Our starting design is a minibinder of 71 residues, whose three helices all rest against a Knr4/Smi1-like domain-containing protein from Acinetobacter.

The target sequence: MISNQWNWSDFGLVGDNSGISFEEIEQIESILDIKFPTSYKDLVHYANPAYIEIGCFDYDLDNEGSISDFFPLTISYDHDSVLWHSTNNEHVPKDMVPFARDAGDFLICFDYRESKLKPKIIFLDPFSQDLWIVSDDFENFLKILHA

The starting binder: NNLIPNEDEKKLFQEAADLLIKIRALIYSKIKGIGHSPEFQKLAKRLKEIRGILASKGFALRERLKEIIEQ

Structure prediction before any mutation:
């Protein structure tokens, strides 16, 4: 599998490949007992947390979300990290791994309920527990992002 | 250390909570394209700015806003 075919500048992402190391990513995968999508690993290696300018997505017939912030992917116990939200946020259902938030503090998550290897992308309001399937995988999620 | 906010920081927390309540109301209004509206963009920009200011002072915005919203 070729994991580095994305041109991140096409998404308005700013980075320099000084993000998280692949070794640290493997440690987090082991802690969570999941595998991150290869394209997500390439993204966080490129920039962690990434900053995105083009990050809107449709999640319902008449609704659009946007990526406000990616959470940092780090082994340290940062209160706003992917690891913290996956293990300590009581409003996150089991087998979901939040990797970003929108402007309304909804969570954008990897959904590992059916596979530890091939998560779907979901949008979750952690206050109401309303949940939408946004895309079948992270690569498709990246393709549907728009201005 | 900054575990207890001063009066200026408390005002920022309250403003962020008010912004988040308004943003969430707009999202649930189901108006098509609401995220591109000038009102939504203004609210979202200010919330993101406050989050950055509070983070630079060592404050996590998340838990305070959750308490206010869940009241």
């Amino acid at each position: 599998m070729i994991s580095n075919q994305w041109n991140w500048s096409d998404f308005g992402l700013v980075g320099d490949n000084s993000g998280i190391s692949f070794e640290e990513i493997e440690q987090i995968e082991s802690i969570l007992d999941i595998k991150f999508p290869t394209s997500y690993k390439d993204l966080v290696h490129y920039a962690n947390p990434a900053y995105i300018e083009i990050g809107c997505f449709d999640y319902d017939l008449d609704n659009e979300g946007s990526i406000s912030d990616f959470f940092p992917l780090t082994i340290s116990y940062d209160h706003d990290s992917v690891l913290w939200h996956s293990t300590n946020n009581e409003h996150v259902p089991k087998d979901m791994v939040p990797f970003a938030r929108d402007a309304g503090d909804f969570l954008i998550c990897f959904d590992y309920r059916e596979s530890k290897l091939k998560p779907k992308i979901i949008f979750l309001d952690p206050f109401s527990q309303d949940l939408w399937i946004v895309s079948d995988d992270f690569e498709n999620f990246l393709k549907i992002l728009h201005a | 250390n900054n575990l207890i906010p001063n009066e200026d920081e408390k005002k920022l927390f309250q403003e962020a909570a008010d912004l988040l309540i308004k943003i969430r109301a707009l999202i649930y209004s189901k108006i098509k394209g609401i995220g591109h509206s000038p009102e939504f963009q203004k609210l979202a920009k200010r919330l993101k700015e406050i989050r950055g200011i509070l983070a630079s002072k060592g404050f996590a915005l998340r838990e305070r806003l959750k308490e206010i919203i869940e009241q």

Every structure and outcome here is a model's prediction, and experiments might show something different.

From helix 1, the binder's R24 forms a salt bridge with target D125, while I27 and Y28 lie against target F106. Helix 2 sets F40 on target A103 and pairs R51 with target D105. Helix 3 brings R62 to target W84 and H85, and K66 to target H91 and F127. Each round makes one mutation in the running best binder.

We begin with Y28→K, which scores about level with the start and is not kept. The helix 1 tyrosine touches target F106 and hydrogen-bonds to D125, S128 and D130. Lysine exchanges all of that for a salt bridge with D125, so on this acidic patch a charge pair seems to compensate for the lost ring and hydroxyl.

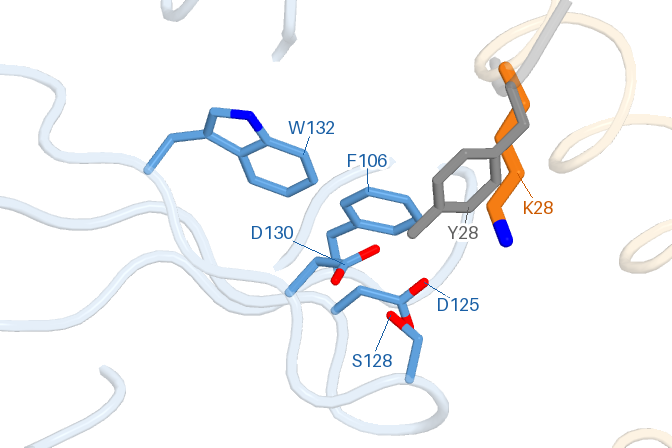
Y28→K near target F106, D125, S128 and D130, with the old side chain gray, the new one orange and the target's residues blue. In every panel, a dashed line is a polar contact in that particular model; the text goes by what most predictions agree on, which may be fewer bonds.

Next, G35→F gives a better predicted binder and becomes the running best. This loop glycine has no lasting contact, whereas phenylalanine lies across target C56, E64, G65 and S66, probably burying surface that was going unused. Elsewhere, binder H36 settles against target I54, and binder K48 pairs with target D69.

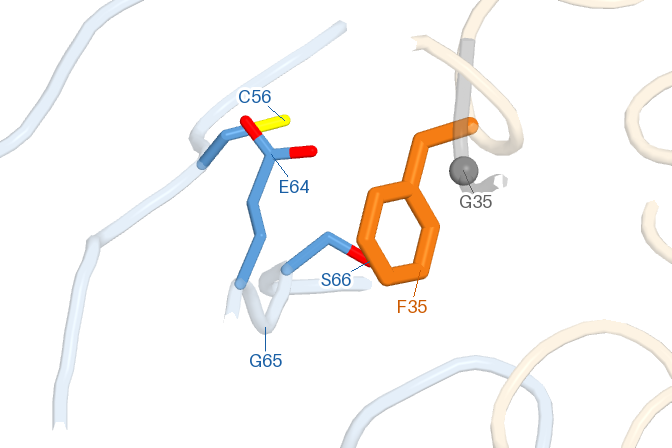
G35→F beside target C56, E64, G65 and S66.

R24→M scores far below the running best. Arginine lies along target G104, F106 and F127 and ends in a salt bridge with D125. Methionine offers a flexible chain without the charge, and the model can no longer place the binder reliably.

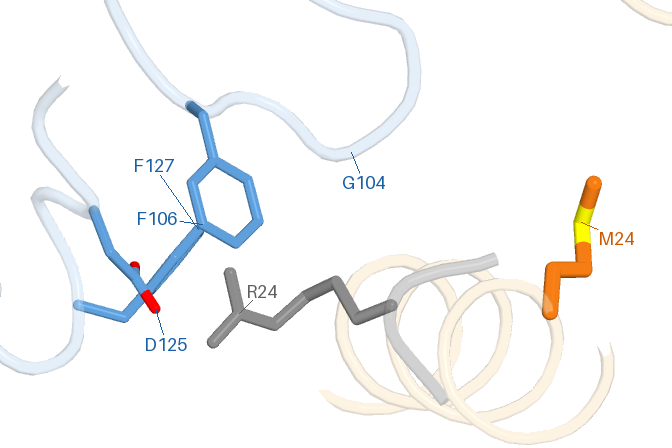
R24→M laid onto the earlier pose, with target G104, F106, D125 and F127.

In the loop, H36→W is a far poorer predicted binder. Histidine fits against target I54 and A147, hydrogen-bonding to the backbone of the latter. With tryptophan the docking becomes uncertain, perhaps because the larger ring cannot fit the same space.

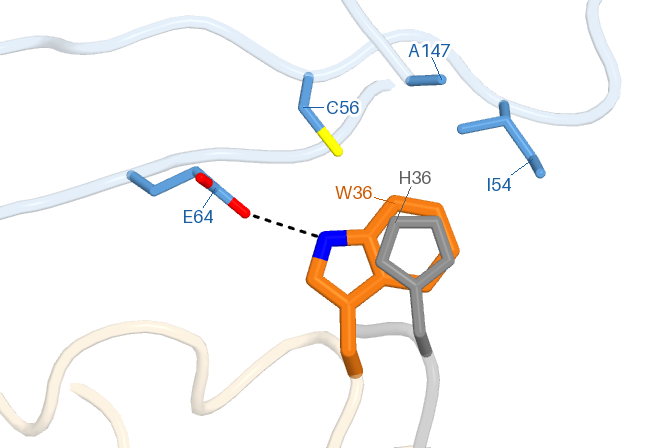
H36→W among target I54, C56, E64 and A147.

On helix 3, R62→V scores far below the running best. Arginine leans on target H85, though it also sits near the like charge of R101. Valine would remove that repulsion, yet it yields no dependable pose, so the contacts leave the cause open.

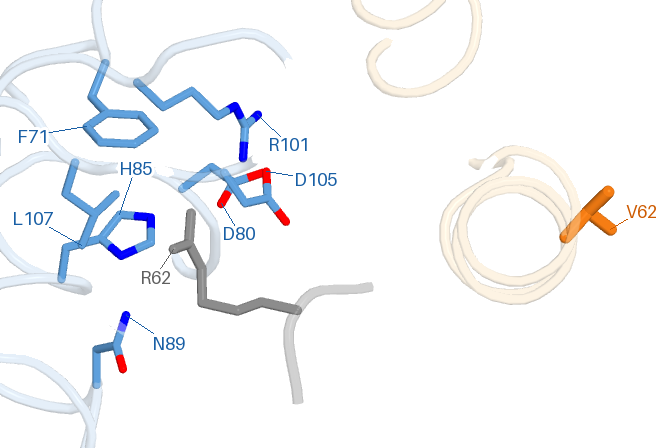
R62→V superimposed on the earlier pose, near target D80, H85, R101 and D105.

K66→Y scores above the running best, and we carry it forward. The lysine's hydrogen bond to target H91 goes, but tyrosine still rests on H91 and F127. A flat ring plausibly suits these aromatic neighbours better than a flexible, charged chain does.

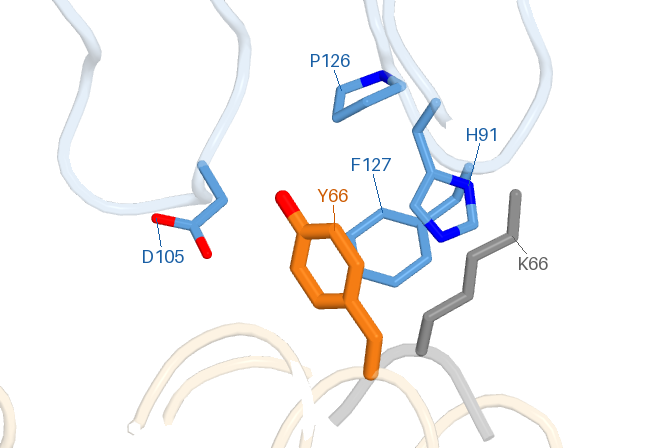
K66→Y with target H91, D105, P126 and F127.

R24→L makes a much poorer predicted binder, with no trustworthy placement on the target. In the running best, arginine hydrogen-bonds to the backbone of target G104 as well as pairing with D125. Leucine's hydrocarbon side chain can do neither.

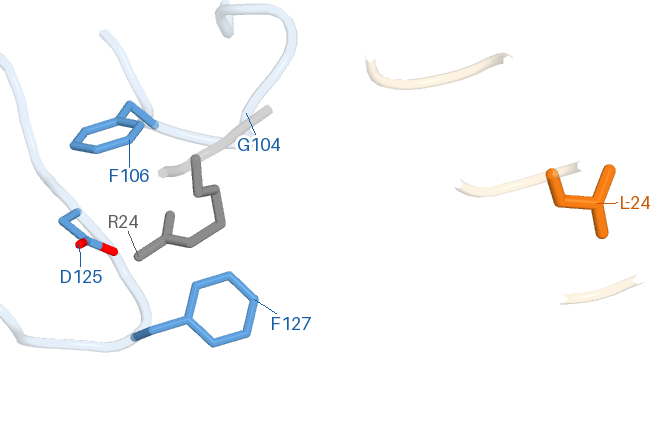
R24→L overlaid on the earlier pose, beside target G104, F106, D125 and F127.

With R62→F, the design scores far below the running best. Arginine now forms salt bridges with target D80 and D105 and a hydrogen bond with H85. Phenylalanine leaves the binding mode unresolved, suggesting that a nonpolar side chain is a poor partner for this polar patch.

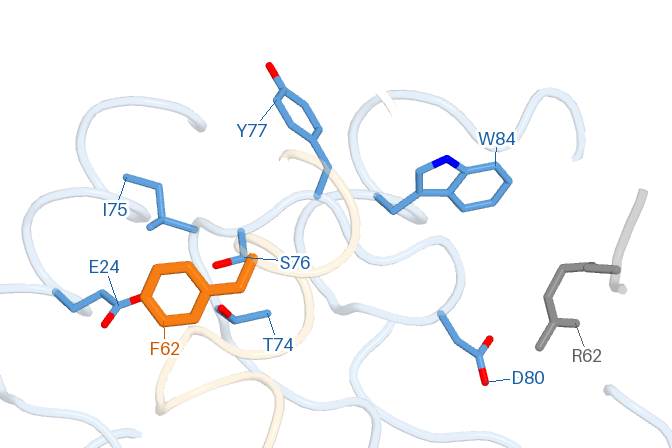
R62→F laid onto the earlier pose, near target Y77, D80 and W84.

K30→Y is a far poorer predicted binder, which the model cannot dock with any certainty. The loop lysine only grazes target Y59 and N63, so lost contacts hardly explain a drop this large.

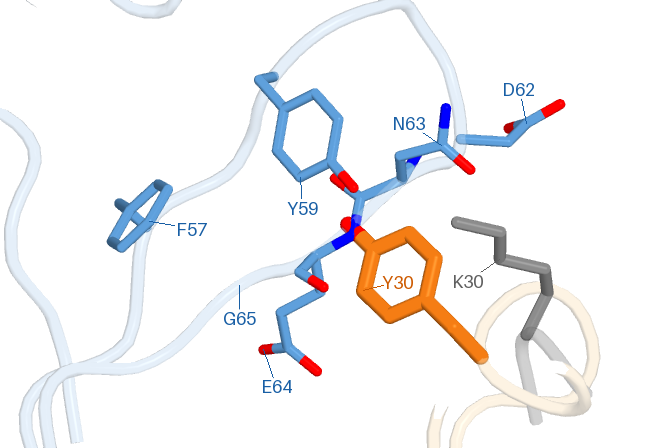
K30→Y superimposed on the earlier pose, by target Y59, D62, N63 and E64.

R24→M returns, now alongside binder Y66, and scores far below the running best. Again no reliable pose emerges. The gain on helix 3 apparently cannot make up for losing arginine's bonds to target G104 and D125.

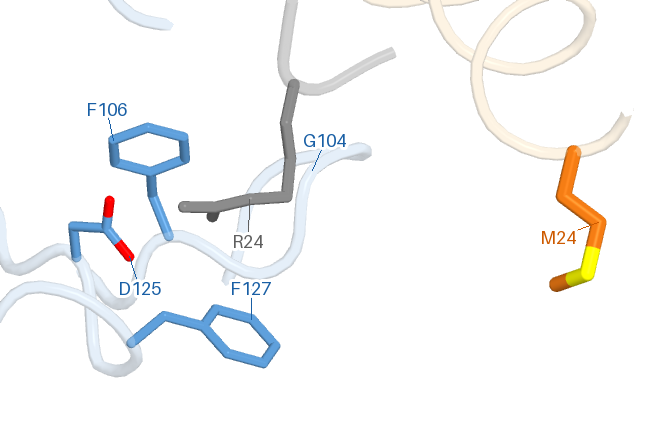
R24→M overlaid on the earlier pose, among target G104, F106, D125 and F127.

L61→V gives a better predicted binder and is kept. Neither residue makes steady contact with the target from this spot on helix 3. Elsewhere, though, binder Y28 and Y66 gain hydrogen bonds to target D130 and D105 respectively, and binder R62 meets target W84 and leaves R101. The effect looks indirect, perhaps a small change in how the helix sits.

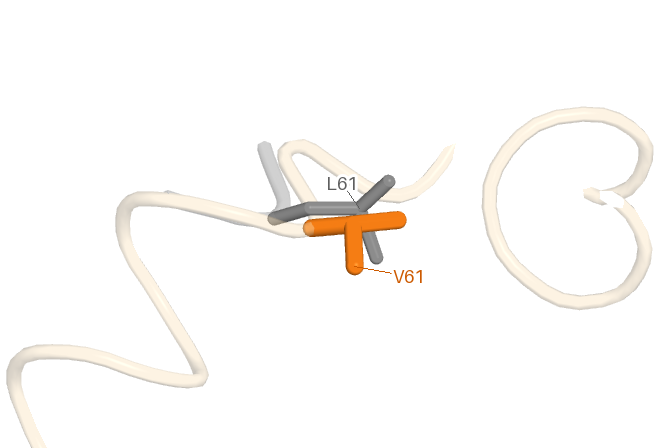
L61→V, with no target residue close enough to be drawn.

R24→I scores far below the new running best. Isoleucine merely brushes target G104, without the salt bridge to D125. The binder shifts, and its I27 comes away from target F106, which suggests that arginine also holds its neighbours in place.

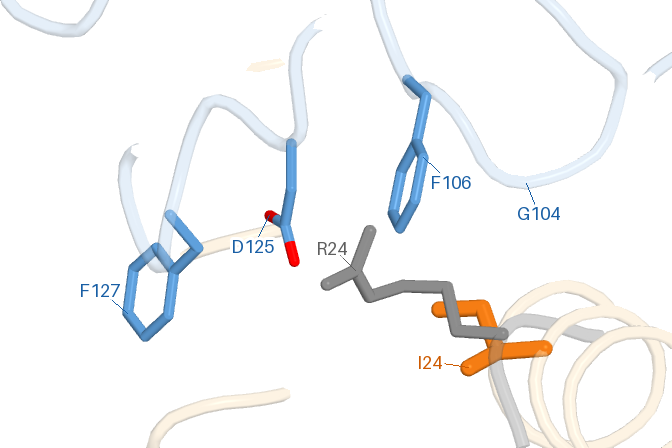
R24→I with target G104, F106, D125 and F127.

E63→M leaves predicted binding about the same, so glutamate stays. Both side chains reach from helix 3 to lie against target W84, a contact that apparently does not depend on charge.

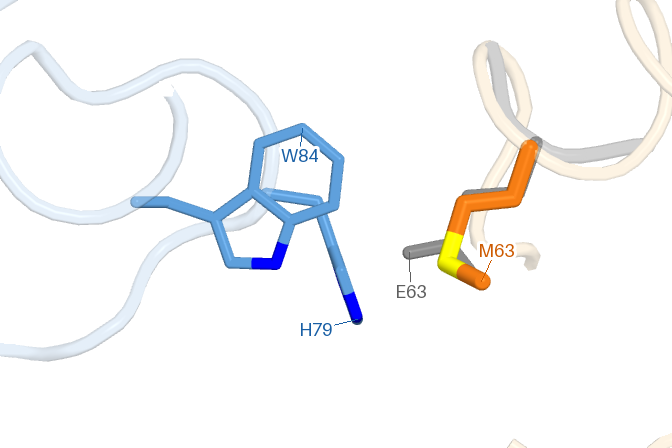
E63→M beside target H79 and W84.

R24→W is a much poorer predicted binder. Tryptophan keeps the hydrogen bond to the backbone of target G104, but loses the salt bridge with D125 and the contacts with F106 and F127. That backbone bond alone seems insufficient.

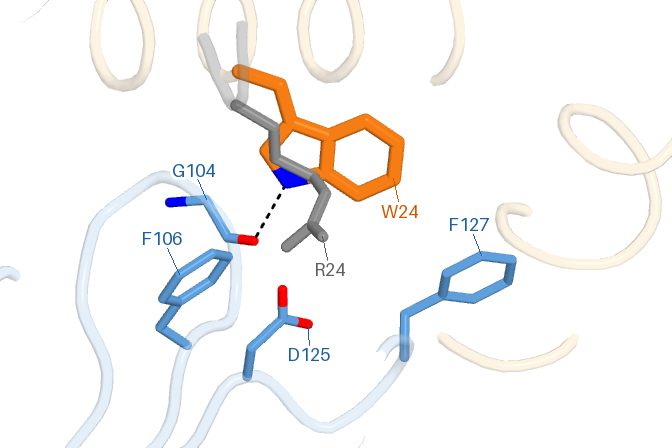
R24→W near target G104, F106, D125 and F127.

K30→T scores below the running best. Lysine skims target Y59 and N63, while threonine just reaches N63. Length or positive charge may matter near this acidic target, but such faint contacts cannot settle it.

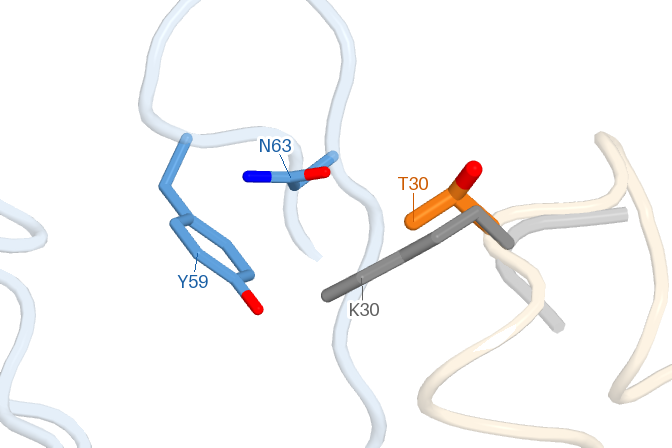
K30→T next to target Y59 and N63.

I27→G yields a far poorer predicted binder. Isoleucine covers target F106, whereas glycine loses that contact and scarcely reaches E64. Removing the hydrophobic contact is the likely cost, and glycine may also loosen helix 1.

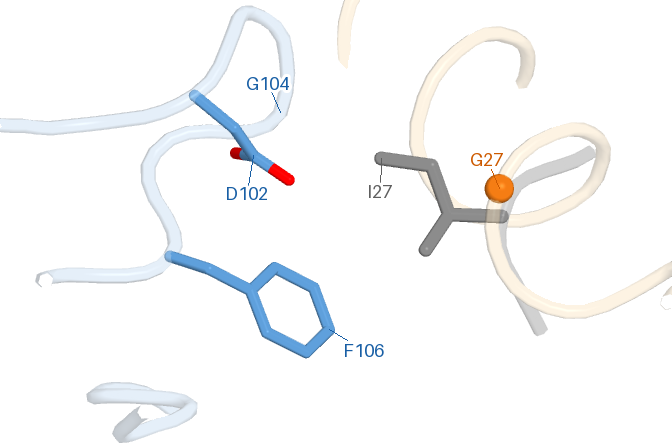
I27→G with target D102, G104 and F106.

R62→T scores above the running best and replaces it. Arginine's salt bridge with target D80 and its contacts with H79, W84 and H85 give way to hydrogen bonds with D80 and R101. Binder Y66 also trades its hydrogen bond to target D105 for one to N89. A hydroxyl can both donate and accept, which may explain why threonine fares so differently from the similarly shaped valine, although valine was tried in an earlier design.

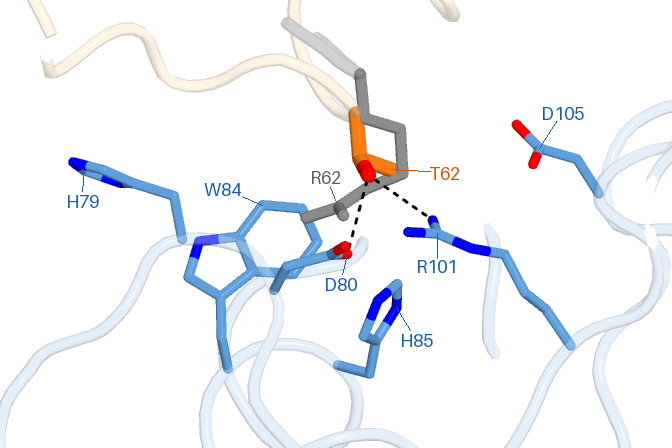
R62→T among target H79, D80, W84, H85 and R101.

Y66→I is a poorer predicted binder. Isoleucine still touches target H91 and F127, but loses P126 and the hydrogen bond to N89, and binder E70 no longer rests on H91 and F127. Tyrosine's reach and hydroxyl seem to add something beyond hydrophobic bulk.

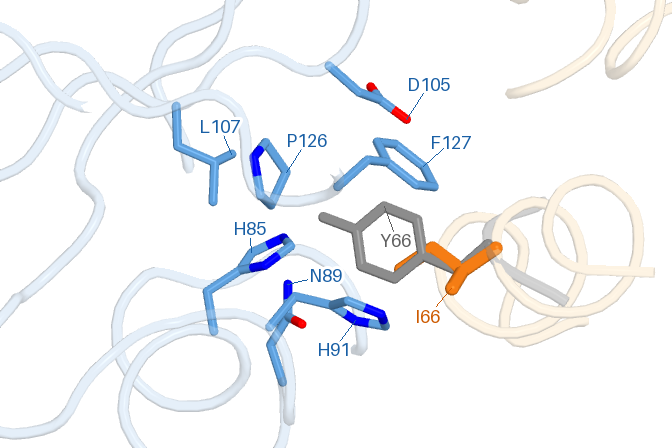
Y66→I beside target N89, H91, P126 and F127.

The best design overall carries G35→F/L61→V/R62→T/K66→Y. It is a far better predicted binder than the start, with a confidently modelled interface.

Its sequence: NNLIPNEDEKKLFQEAADLLIKIRALIYSKIKGIFHSPEFQKLAKRLKEIRGILASKGFAVTERLYEIIEQ

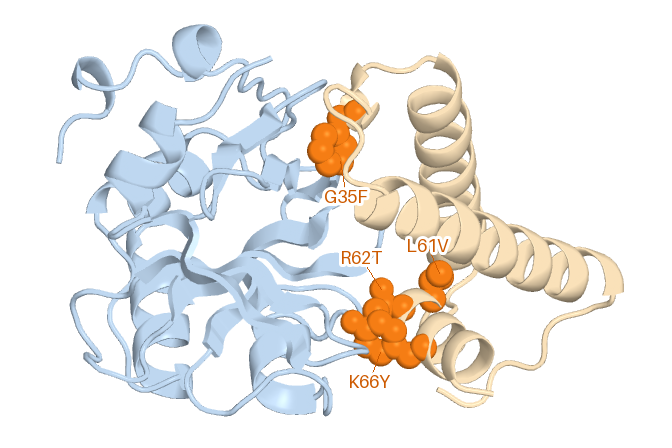
The whole final complex, with the target pale blue, the binder pale orange and the side chains that differ from the start as orange spheres.

So what does this target want from a binder? On helix 1, the predictions favor arginine at 24, bonding to target D125 and the G104 backbone, and a hydrophobic side chain at 27 against target F106. In the following loop they favor lysine at 30, phenylalanine at 35 across the target's strands, and histidine at 36. On helix 3 they prefer valine at 61, a polar partner for target D80 at 62, with threonine the best tried, and tyrosine at 66 against target N89, H91 and F127.

There is some freedom at binder positions 28 and 63, where lysine and methionine respectively change predicted binding little. The changes to avoid, by these predictions, are hydrophobic replacements at 24 or 62, glycine at 27, tyrosine or threonine at 30, tryptophan at 36 and isoleucine at 66. Hydrophobic bulk tends to be favored where it covers unused surface, and disfavored where it removes the partner of one of the target's charged residues.